Designing a minibinder for the NADPH dehydrogenase NamA

The starting design is a 92-residue minibinder that lays one face of a beta sheet against helices and loops of its target, the bacterial NADPH dehydrogenase NamA. The structures here are models, and every effect on binding is a prediction drawn from them, not a measurement.

Target sequence: MSKLFKPITFKNLTIKNRVMMAPMCMYSAKDGVVSDFHMAHLGARAVGGVGLIMVEATGVSPEGRISPYDAGIWDEKHVKAFKPIVSFCQNFGAAMGIQLAHAGRKASTDAPWLGEKALSPKNGGWQTLAPSAIPFNDESPIPKEMDFNDIKKVINDFTNAAKNANDAGFDVIEVHAAHGYLINEFLSPESNKRTDLYGGSIEGRARLLLEIISNIKTVWPENKPIFVRISTIDWIEGGVQLEDSVNLADMLKKVGVSLIDCSSGGISPYAKMNIYHGYQIKFAEEIKKQACIPVSAVGLITKPEFADYLVTSDLVDMVALGRELLRNPYWTLNAAYKLGVDIEWPNQYKRAKL

Starting binder sequence: MKRIELDVDDFKDAEEILEAVIEAFVEEGADLVAVKKEEDGESSHLAVTISENSEDEDDLIFDVLILEPGISEEIDDVTEDELEELAEKLMQ

Backbone model:
């Protein structure tokens, strides 16, 4: 029996199926304020039947953005812009999540179609932050090594962002601890050379993330889930390995995280990836087995039968789709037909139901 | 959805695996066939479906999902010979 369309429940939230729209940066906001593009983009996938929409990496502060065009959630104006989008998508049955992010040493870069280059403060960029003053690559600016006041501010910014996400009506927050961004920079021995409480052992390297979650819990409703996205493997000698990620997942479970969103890489431009499509489904399975926590993983999956296989075989609890949902907003509705599952279609589209 | 699972250890070579996959689709009416290998607590999978471009029962075309530690890849329009090669790699 197909499990892709079986609901899943996290605390008081029931997600109607196991399809998650992966958080994908769209570089289409102004001063962090989401636009009509985001209404069209997210709304189409909600109408298209996805169970959970995870809004793109959203800056917890202006300096935590990847680019000047990132979505933001640090101010009331951002909450006001998100509210109608969140409400629209929820009215079509999608659970709404938001990925809270701080880009760390990879911040202050231009959009991909503008060259993806570092932006100096004189050219619309800003001073970047990191656990250690190690640039991402030879062309990246040297980040400021964060002091304890910087760490305290980042924790406060994530906490305020979680409060704002709740005010905007989001069902889920996801803390972005992956892809070489700030939290991942603390987690990885490749980028974290600190000798204080925030470095060294896995416990020290995870301390920022655990303190962020602890503080978020003071403002985020206990009946709503918290997800965390991790880079399971750094793909570089001396970086994060699968064993480290299993230990981290266990720590996160113990502090009440509901799901680990598994990805990989992004910490180093010099990672010796064997340039595979390199998705982390088998690593997600291992984390699920050993830490006993729900997982999702992004994959290059286009076929409903394969997405259903991953869930039905208990490899993952949710399948995160990225580019396929960009190509086909209605993938989920069509997947139900392909799998022989009868689901509710939007009233406006019922006459097209196969 | 009818799913049939095959364990590589039940077969002596990749040719037998290919024959079992074809039999699962043609004789058993499977919608998906999973070819699995367990080794040292790790599992590797080939999940196989009939491609929509398959025109002839005597020369099937497959879509395949490869699941190995660190590798997840979807491949369209895999021939019988190519599926046998994938099965052989899985057995190693």
């Amino acid at each position: 029996m197909s499990k892709l369309f079986k609901p899943i429940t996290f605390k008081n939230l029931t997600i109607k199926n196991r399809v998650m729209m992966a958080p994908m940066c769209m570089y289409s906001a102004k001063d962090g304020v989401v636009s009509d593009f985001h209404m069209a983009h997210l709304g189409a996938r909600a109408v298209g039947g996805v169970g959970l929409i995870m809004v793109e990496a959203t800056g917890v502060s202006p300096e935590g953005r990847i680019s000047p065009y990132d979505a933001g959630i640090w101010d009331e104006k951002h909450v006001k812009a998100f509210k109608p989008i969140v409400s629209f998508c929820q009215n079509f049955g999608a659970a709404m999540g938001i990925q809270l992010a701080h880009a760390g040493r990879k911040a202050s870069t231009d959009a991909p179609w503008l060259g993806e280059k570092a932006l100096s403060p004189k050219n619309g960029g800003w001073q970047t932050l990191a656990p250690s003053a190690i640039p991402f690559n030879d062309e990246s600016p040297i980040p400021k090594e964060m002091d304890f006041n910087d760490i305290k501010k980042v924790i406060n910014d994530f906490t305020n962002a979680a409060k704002n996400a709740n005010d905007a009506g989001f069902d889920v927050i996801e803390v972005h601890a992956a892809h070489g961004y700030l939290i991942n920079e603390f987690l990885s021995p490749e980028s974290n050379k600190r000798t204080d409480l925030y470095g060294g052992s896995i416990e020290g390297r995870a301390r920022l993330l655990l303190e962020i979650i602890s503080n978020i819990k003071t403002v985020w409703p206990e009946n709503k889930p918290i997800f965390v996205r991790i880079s399971t493997i750094d793909w570089i000698e001396g970086g994060v390995q699968l064993e480290d990620s299993v230990n981290l997942a266990d720590m996160l479970k113990k502090v009440g995280v509901s799901l680990i969103d598994c990805s990989s890489g992004g910490i180093s431009p010099y990672a010796k990836m064997n340039i595979y499509h390199g998705y982390q489904i088998k690593f997600a399975e291992e984390i699920k087995k050993q830490a006993c926590i729900p997982v999702s993983a992004v994959g290059l999956i286009t076929k409903p039968e394969f997405a259903d296989y991953l869930v039905t075989s208990d490899l993952v609890d949710m399948v995160a789709l990225g580019r396929e949902l960009l190509r086909n907003p209605y993938w989920t509705l069509n997947a139900a037909y392909k799998l022989g599952v009868d689901i509710e279609w939007p009233n406006q589209y019922k006459r097209a139901k196969l | 959805m009818k799913r049939i699972e095959l364990d590589v250890d039940d077969f002596k070579d990749a040719e037998e695996i290919l024959e079992a996959v074809i039999e699962a689709f043609v004789e058993e009416g499977a919608d998906l066939v999973a070819v699995k290998k367990e080794e040292d607590g790790e599992s590797s999978h080939l999940a196989v479906t009939i491609s929509e471009n398959s025109e002839d029962e005597d020369d099937l075309i497959f879509d395949v999902l490869i699941l190995e530690p660190g590798i997840s890849e979807e491949i369209d329009d895999v021939t019988e010979d190519e599926l046998e090669e994938l099965a052989e790699k899985l057995m190693q």

The binder's Leu32, Ala34, Ala47, Thr49, Leu65 and Leu67 cover a patch centred on the target's Phe306 and Tyr309. Around them, the binder's Ser43 hydrogen-bonds to the target's Lys282, and its Glu74 and Asp76 pair with the target's Lys303. Each variant is built on the working design, the best so far, and compared with it. Replacements are always in the binder.

Q: The binder's Thr49 rests against the target's Glu305 and Phe306, Leu67 against Ile281, Tyr309 and Leu310, and Ile71 against Tyr276. If T49F/L67F/I71P were adopted, would it be worth keeping for binding?

A: No, predicted binding declines sharply, and the model cannot place the binder reliably. New rings might crowd the interface, and proline might disturb a strand, but their effects cannot be separated.

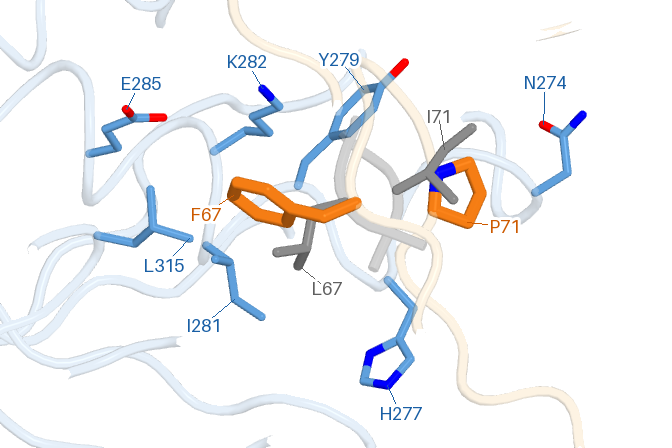
L67F and I71P near the target's Tyr279, Ile281 and Lys282, with old side chains gray, new ones orange and target residues blue. Throughout, dashed lines are the polar contacts of just the one model drawn; some don't hold up in repeat predictions, and the text doesn't count them.

Q: The binder's Met1 lies against the target's Glu305 and Leu339, Ala34 sits on Tyr309, and Val48 only grazes Phe306. Does M1G/A34M/V48I leave binding intact?

A: No, it severely impairs predicted binding, with no dependable binding position. Glycine removes the side chain at position 1 while methionine adds bulk at 34, and either could contribute.

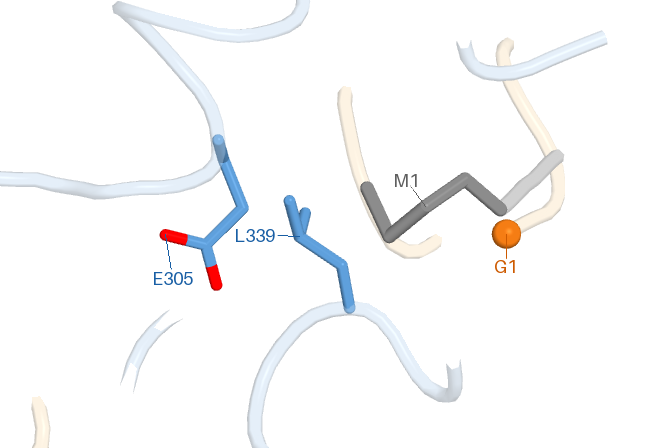
M1G beside the target's Glu305 and Leu339.

Q: Might A34L alone, replacing the binder's small alanine on the target's Tyr309, make this a weaker binder?

A: Yes, a much weaker one by prediction. Leu34 still touches Tyr309, but the binder's His45 and Ser43 lose their hydrogen bonds to Tyr309 and Lys282, and Leu32 leaves Glu305. The larger side chain probably props the sheet away from the target.

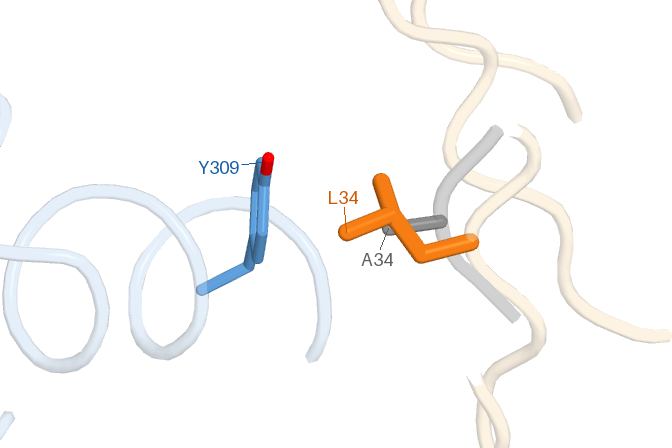
A34L beside the target's Tyr309.

Q: The binder's Glu73 only brushes the target's His277. Glu74 nestles against Ile301, Thr302, Lys303 and Phe306, with hydrogen bonds to Thr302 and the loop backbone and a salt bridge to Lys303. True or false: E73L/E74Q binds less tightly than the working design.

A: True, it is expected to bind far less tightly, and no trustworthy arrangement emerges. Glutamine lacks glutamate's charge and swaps an accepting oxygen for a donor group, which may suit this loop poorly. E73L could share the blame.

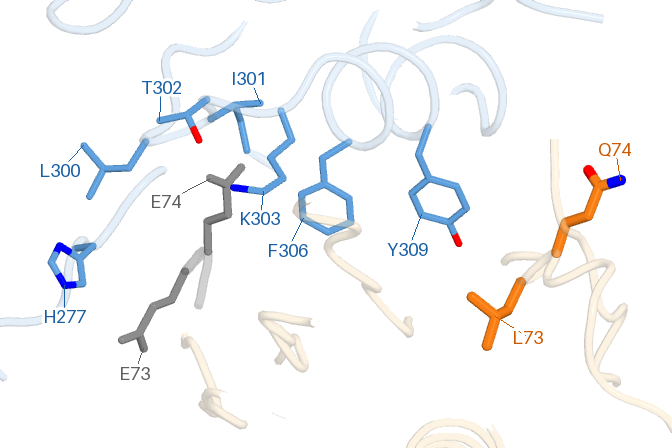
E74Q and E73L, laid onto the earlier design's pose, near the target's His277, Thr302, Lys303 and Phe306.

Q: The binder's Leu67 meets the target's Ile281, Tyr309 and Leu310. Were the binder to carry L67R, how would it fare?

A: Likely far worse, as the model finds no convincing fit. Burying a charge among largely nonpolar side chains is costly, which plausibly explains the result.

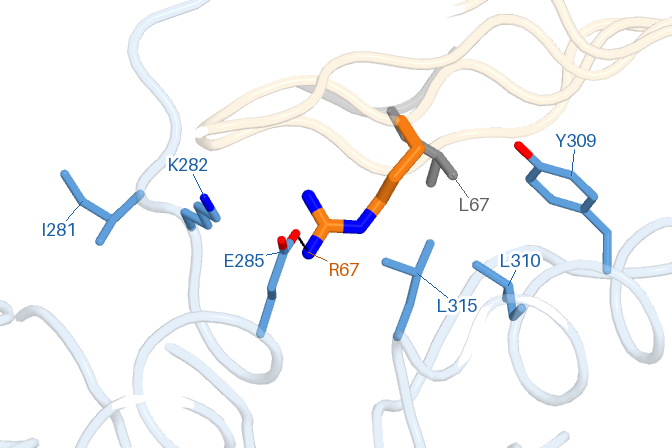
L67R near the target's Ile281, Tyr309 and Leu310.

Q: The binder's Val64 makes only glancing contact with the target's Phe306. Would V64A be worth keeping?

A: Yes, predicted binding improves, and this becomes the working design. Ala64 is just as marginal to Phe306, while the binder's Leu67 loses contact with Tyr309 and Glu74 loses its salt bridge to Lys303. The contacts do not explain the gain.

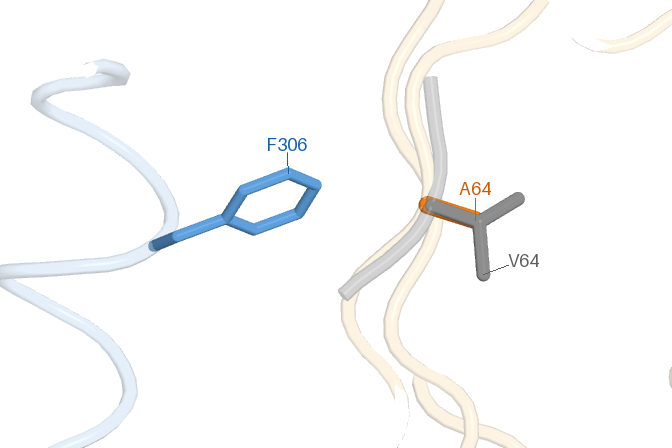
V64A near the target's Phe306.

Q: The binder's Met1 touches the target's Glu305 and Leu339, and Thr49 touches Glu305 and Phe306. Does M1Y/T49I preserve binding?

A: Yes, and it improves it in the prediction, so both replacements join V64A in the working design. Tyr1 keeps methionine's partners, Ile49 extends its reach to the target's Lys303, and the binder's Leu67 regains Tyr309. A broad ring and a more nonpolar branched side chain may cover this surface better, though neither is tested alone.

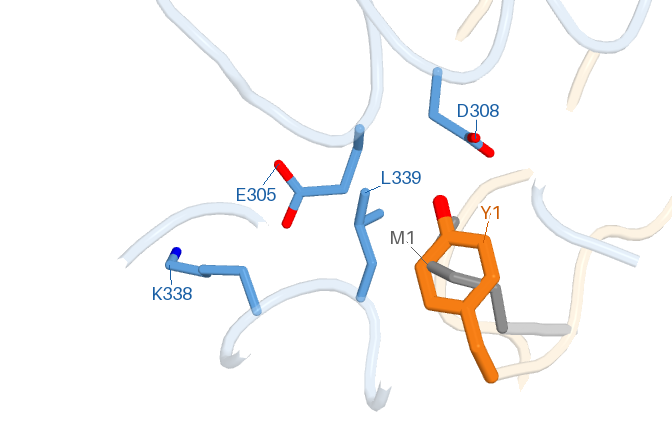
M1Y near the target's Glu305, Lys338 and Leu339.

Q: The binder's His45 leans on the target's Tyr309 and hydrogen-bonds to it, while Glu52 forms a salt bridge with Lys338. Would H45R/E52V weaken the binder?

A: Yes, predicted binding is far weaker. Arg45 keeps the bond to Tyr309 and reaches Leu315, but Val52 has no lasting target contact. The binder's Leu65 gains Ile301, yet Ser43 loses its backbone bond to Lys282, Leu67 loses Tyr309 and Ser72 loses Gly278. The missing charge pair, a shift caused by the longer arginine, or both may be responsible.

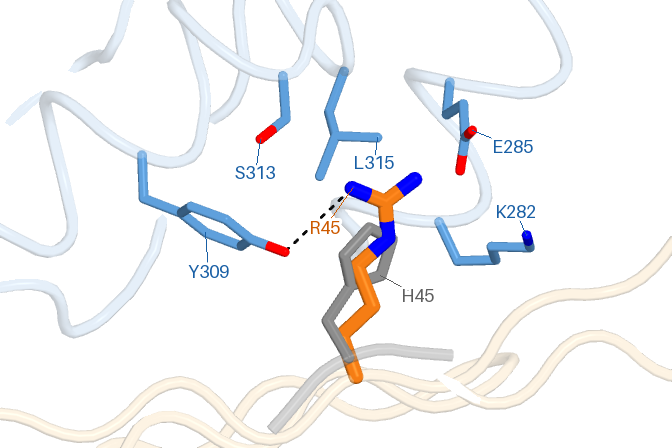
H45R near the target's Lys282, Tyr309 and Leu315.

Q: The binder's Arg3 lies along the target's Tyr309 and Thr312, Ala34 on Tyr309, and Ile49 on Lys303, Glu305 and Phe306. True or false: R3L/A34E/I49F binds less tightly than the working design.

A: True, modelled binding is weaker. Leu3 only skims Tyr309 and Ser313, Glu34 hydrogen-bonds to Tyr309, and Phe49 keeps isoleucine's partners. The binder's His45 and Leu67 gain Lys282 and Leu65 gains Tyr309, but Tyr1, His45 and Asp63 stop resting on Glu305, Tyr309 and Lys303, respectively. The sheet seems to resettle in a way that the new hydrogen bonds do not pay for.

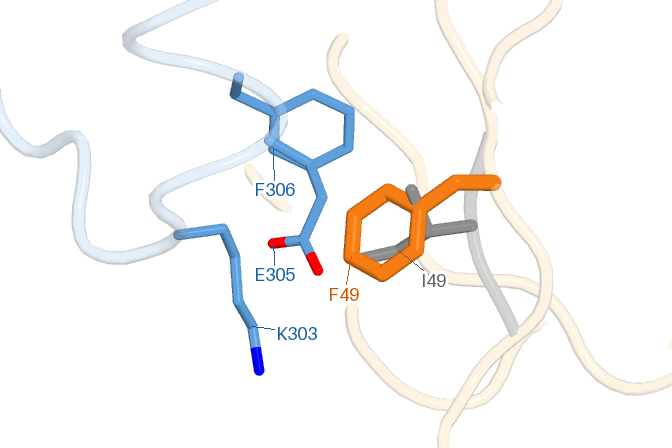
I49F against the target's Lys303, Glu305 and Phe306.

Q: The binder's Ala64 grazes the target's Phe306, Gly70 grazes Tyr279 and Lys282, and Glu73 has no regular partner. How would A64G/G70A/E73S fare against the working design?

A: Likely much worse, with the binder's placement left uncertain. Such faint contacts offer little explanation. Adding glycine to a strand or removing it from a loop might unsettle the binder's own fold.

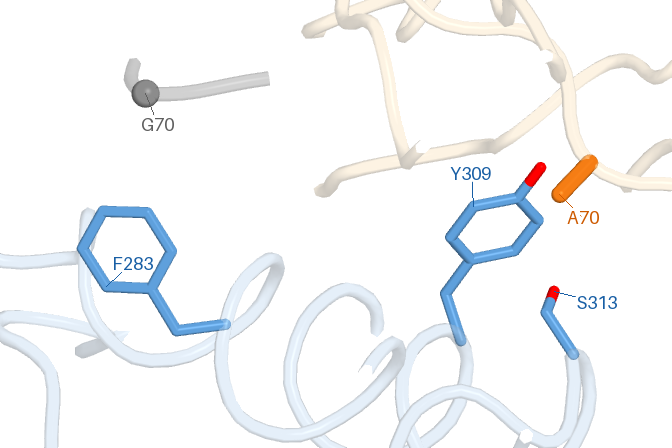
G70A, laid onto the earlier design's pose, with the target's Phe283, Tyr309 and Ser313.

Q: The binder's Arg3 rests on the target's Tyr309 and Thr312, Lys36 just brushes Tyr309, and Glu73 holds no steady contact. If R3V/K36S/E73W were adopted, would it be worth keeping?

A: No, computed binding declines. Trp73 finds the target's Tyr276, but Val3 and Ser36 fall out of contact, and the binder's Leu67 loses Tyr309. Thinner cover around Tyr309 may outweigh the new contact at the edge.

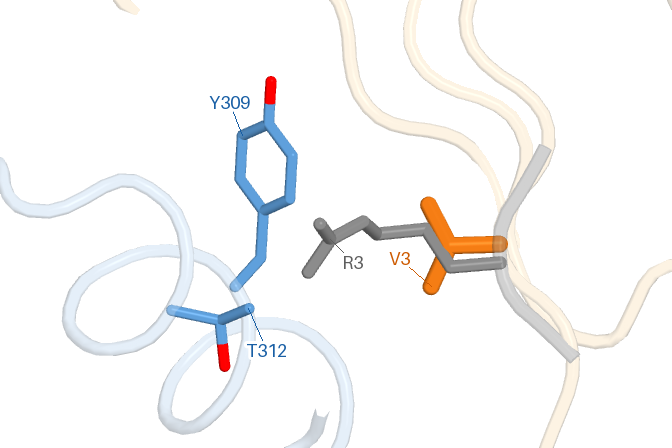
R3V near the target's Tyr309 and Thr312.

Q: The binder's Ile71 sits against the target's Tyr276. Does I71F leave binding intact?

A: Yes, predicted binding is essentially untouched, and the working design stays as it is. Phe71 gives up Tyr276 and only grazes Tyr279, suggesting that the Tyr276 contact contributes little.

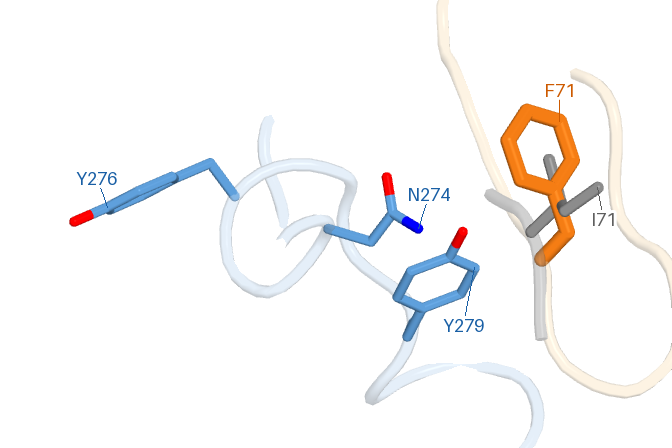
I71F near the target's Tyr276 and Tyr279.

Q: The binder's Lys36 lightly touches the target's Tyr309, Ala64 lightly touches Phe306, and Ile71 rests on Tyr276. Might K36R/A64V/I71F make this a weaker binder?

A: Not weaker but stronger, according to the prediction, and all three replacements are kept. Arg36 and Val64 remain marginal to the same partners, and Phe71 skims Tyr279 and Lys282. The binder's Leu65 gains Ile301, while Glu74 loses its bond to the Lys303 backbone. These small shifts do not clearly explain the gain. I71F alone makes little difference and A64V undoes an earlier improvement, so the benefit may come from Arg36 or from the combination.

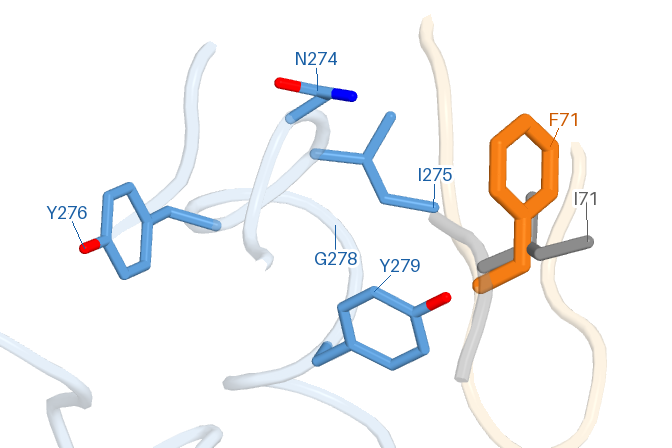
I71F near the target's Tyr276, Gly278 and Tyr279.

That variant is the best overall. It differs from the start by M1Y/K36R/T49I/I71F and is predicted to bind far better, with a confidently modelled interface.

Final binder sequence: YKRIELDVDDFKDAEEILEAVIEAFVEEGADLVAVRKEEDGESSHLAVIISENSEDEDDLIFDVLILEPGFSEEIDDVTEDELEELAEKLMQ

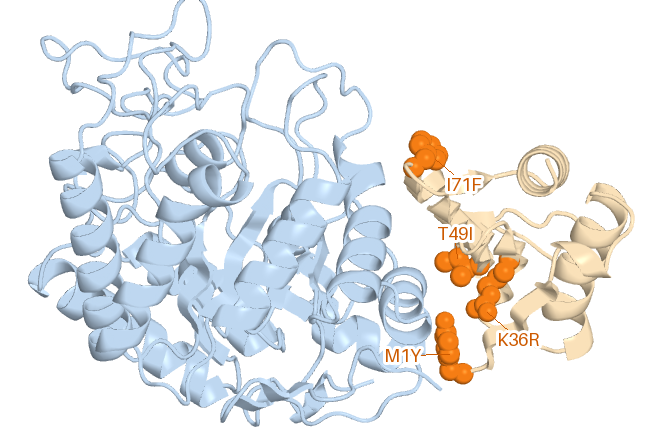
The whole final complex, with the target pale blue, the binder pale orange and side chains that differ from the start as orange spheres.

The predictions favor a close-fitting, mostly nonpolar sheet over the target's Phe306 and Tyr309. In the binder, that means small alanines at 34 and 47, leucines at 32, 65 and 67, and tyrosine at 1 together with isoleucine at 49 beside the target's Glu305.

Around this core, the favored binder keeps a long arginine at 3 along Tyr309 and Thr312, with Ser43 and His45 hydrogen-bonding to the target's Lys282 and Tyr309. Its acidic residues meet complementary partners: Glu74 bonds to Thr302, Asp63 and Asp76 pair with Lys303, and Glu52 pairs with Lys338. Binder position 71 accepts isoleucine or phenylalanine, and the preference at 64 appears to depend on context.

The clearest things to avoid are a bulky leucine at 34 and a positive charge at 67. Shortening Arg3, neutralizing Glu52 or Glu74, and replacing Gly70 also accompany predicted losses, though only alongside other replacements.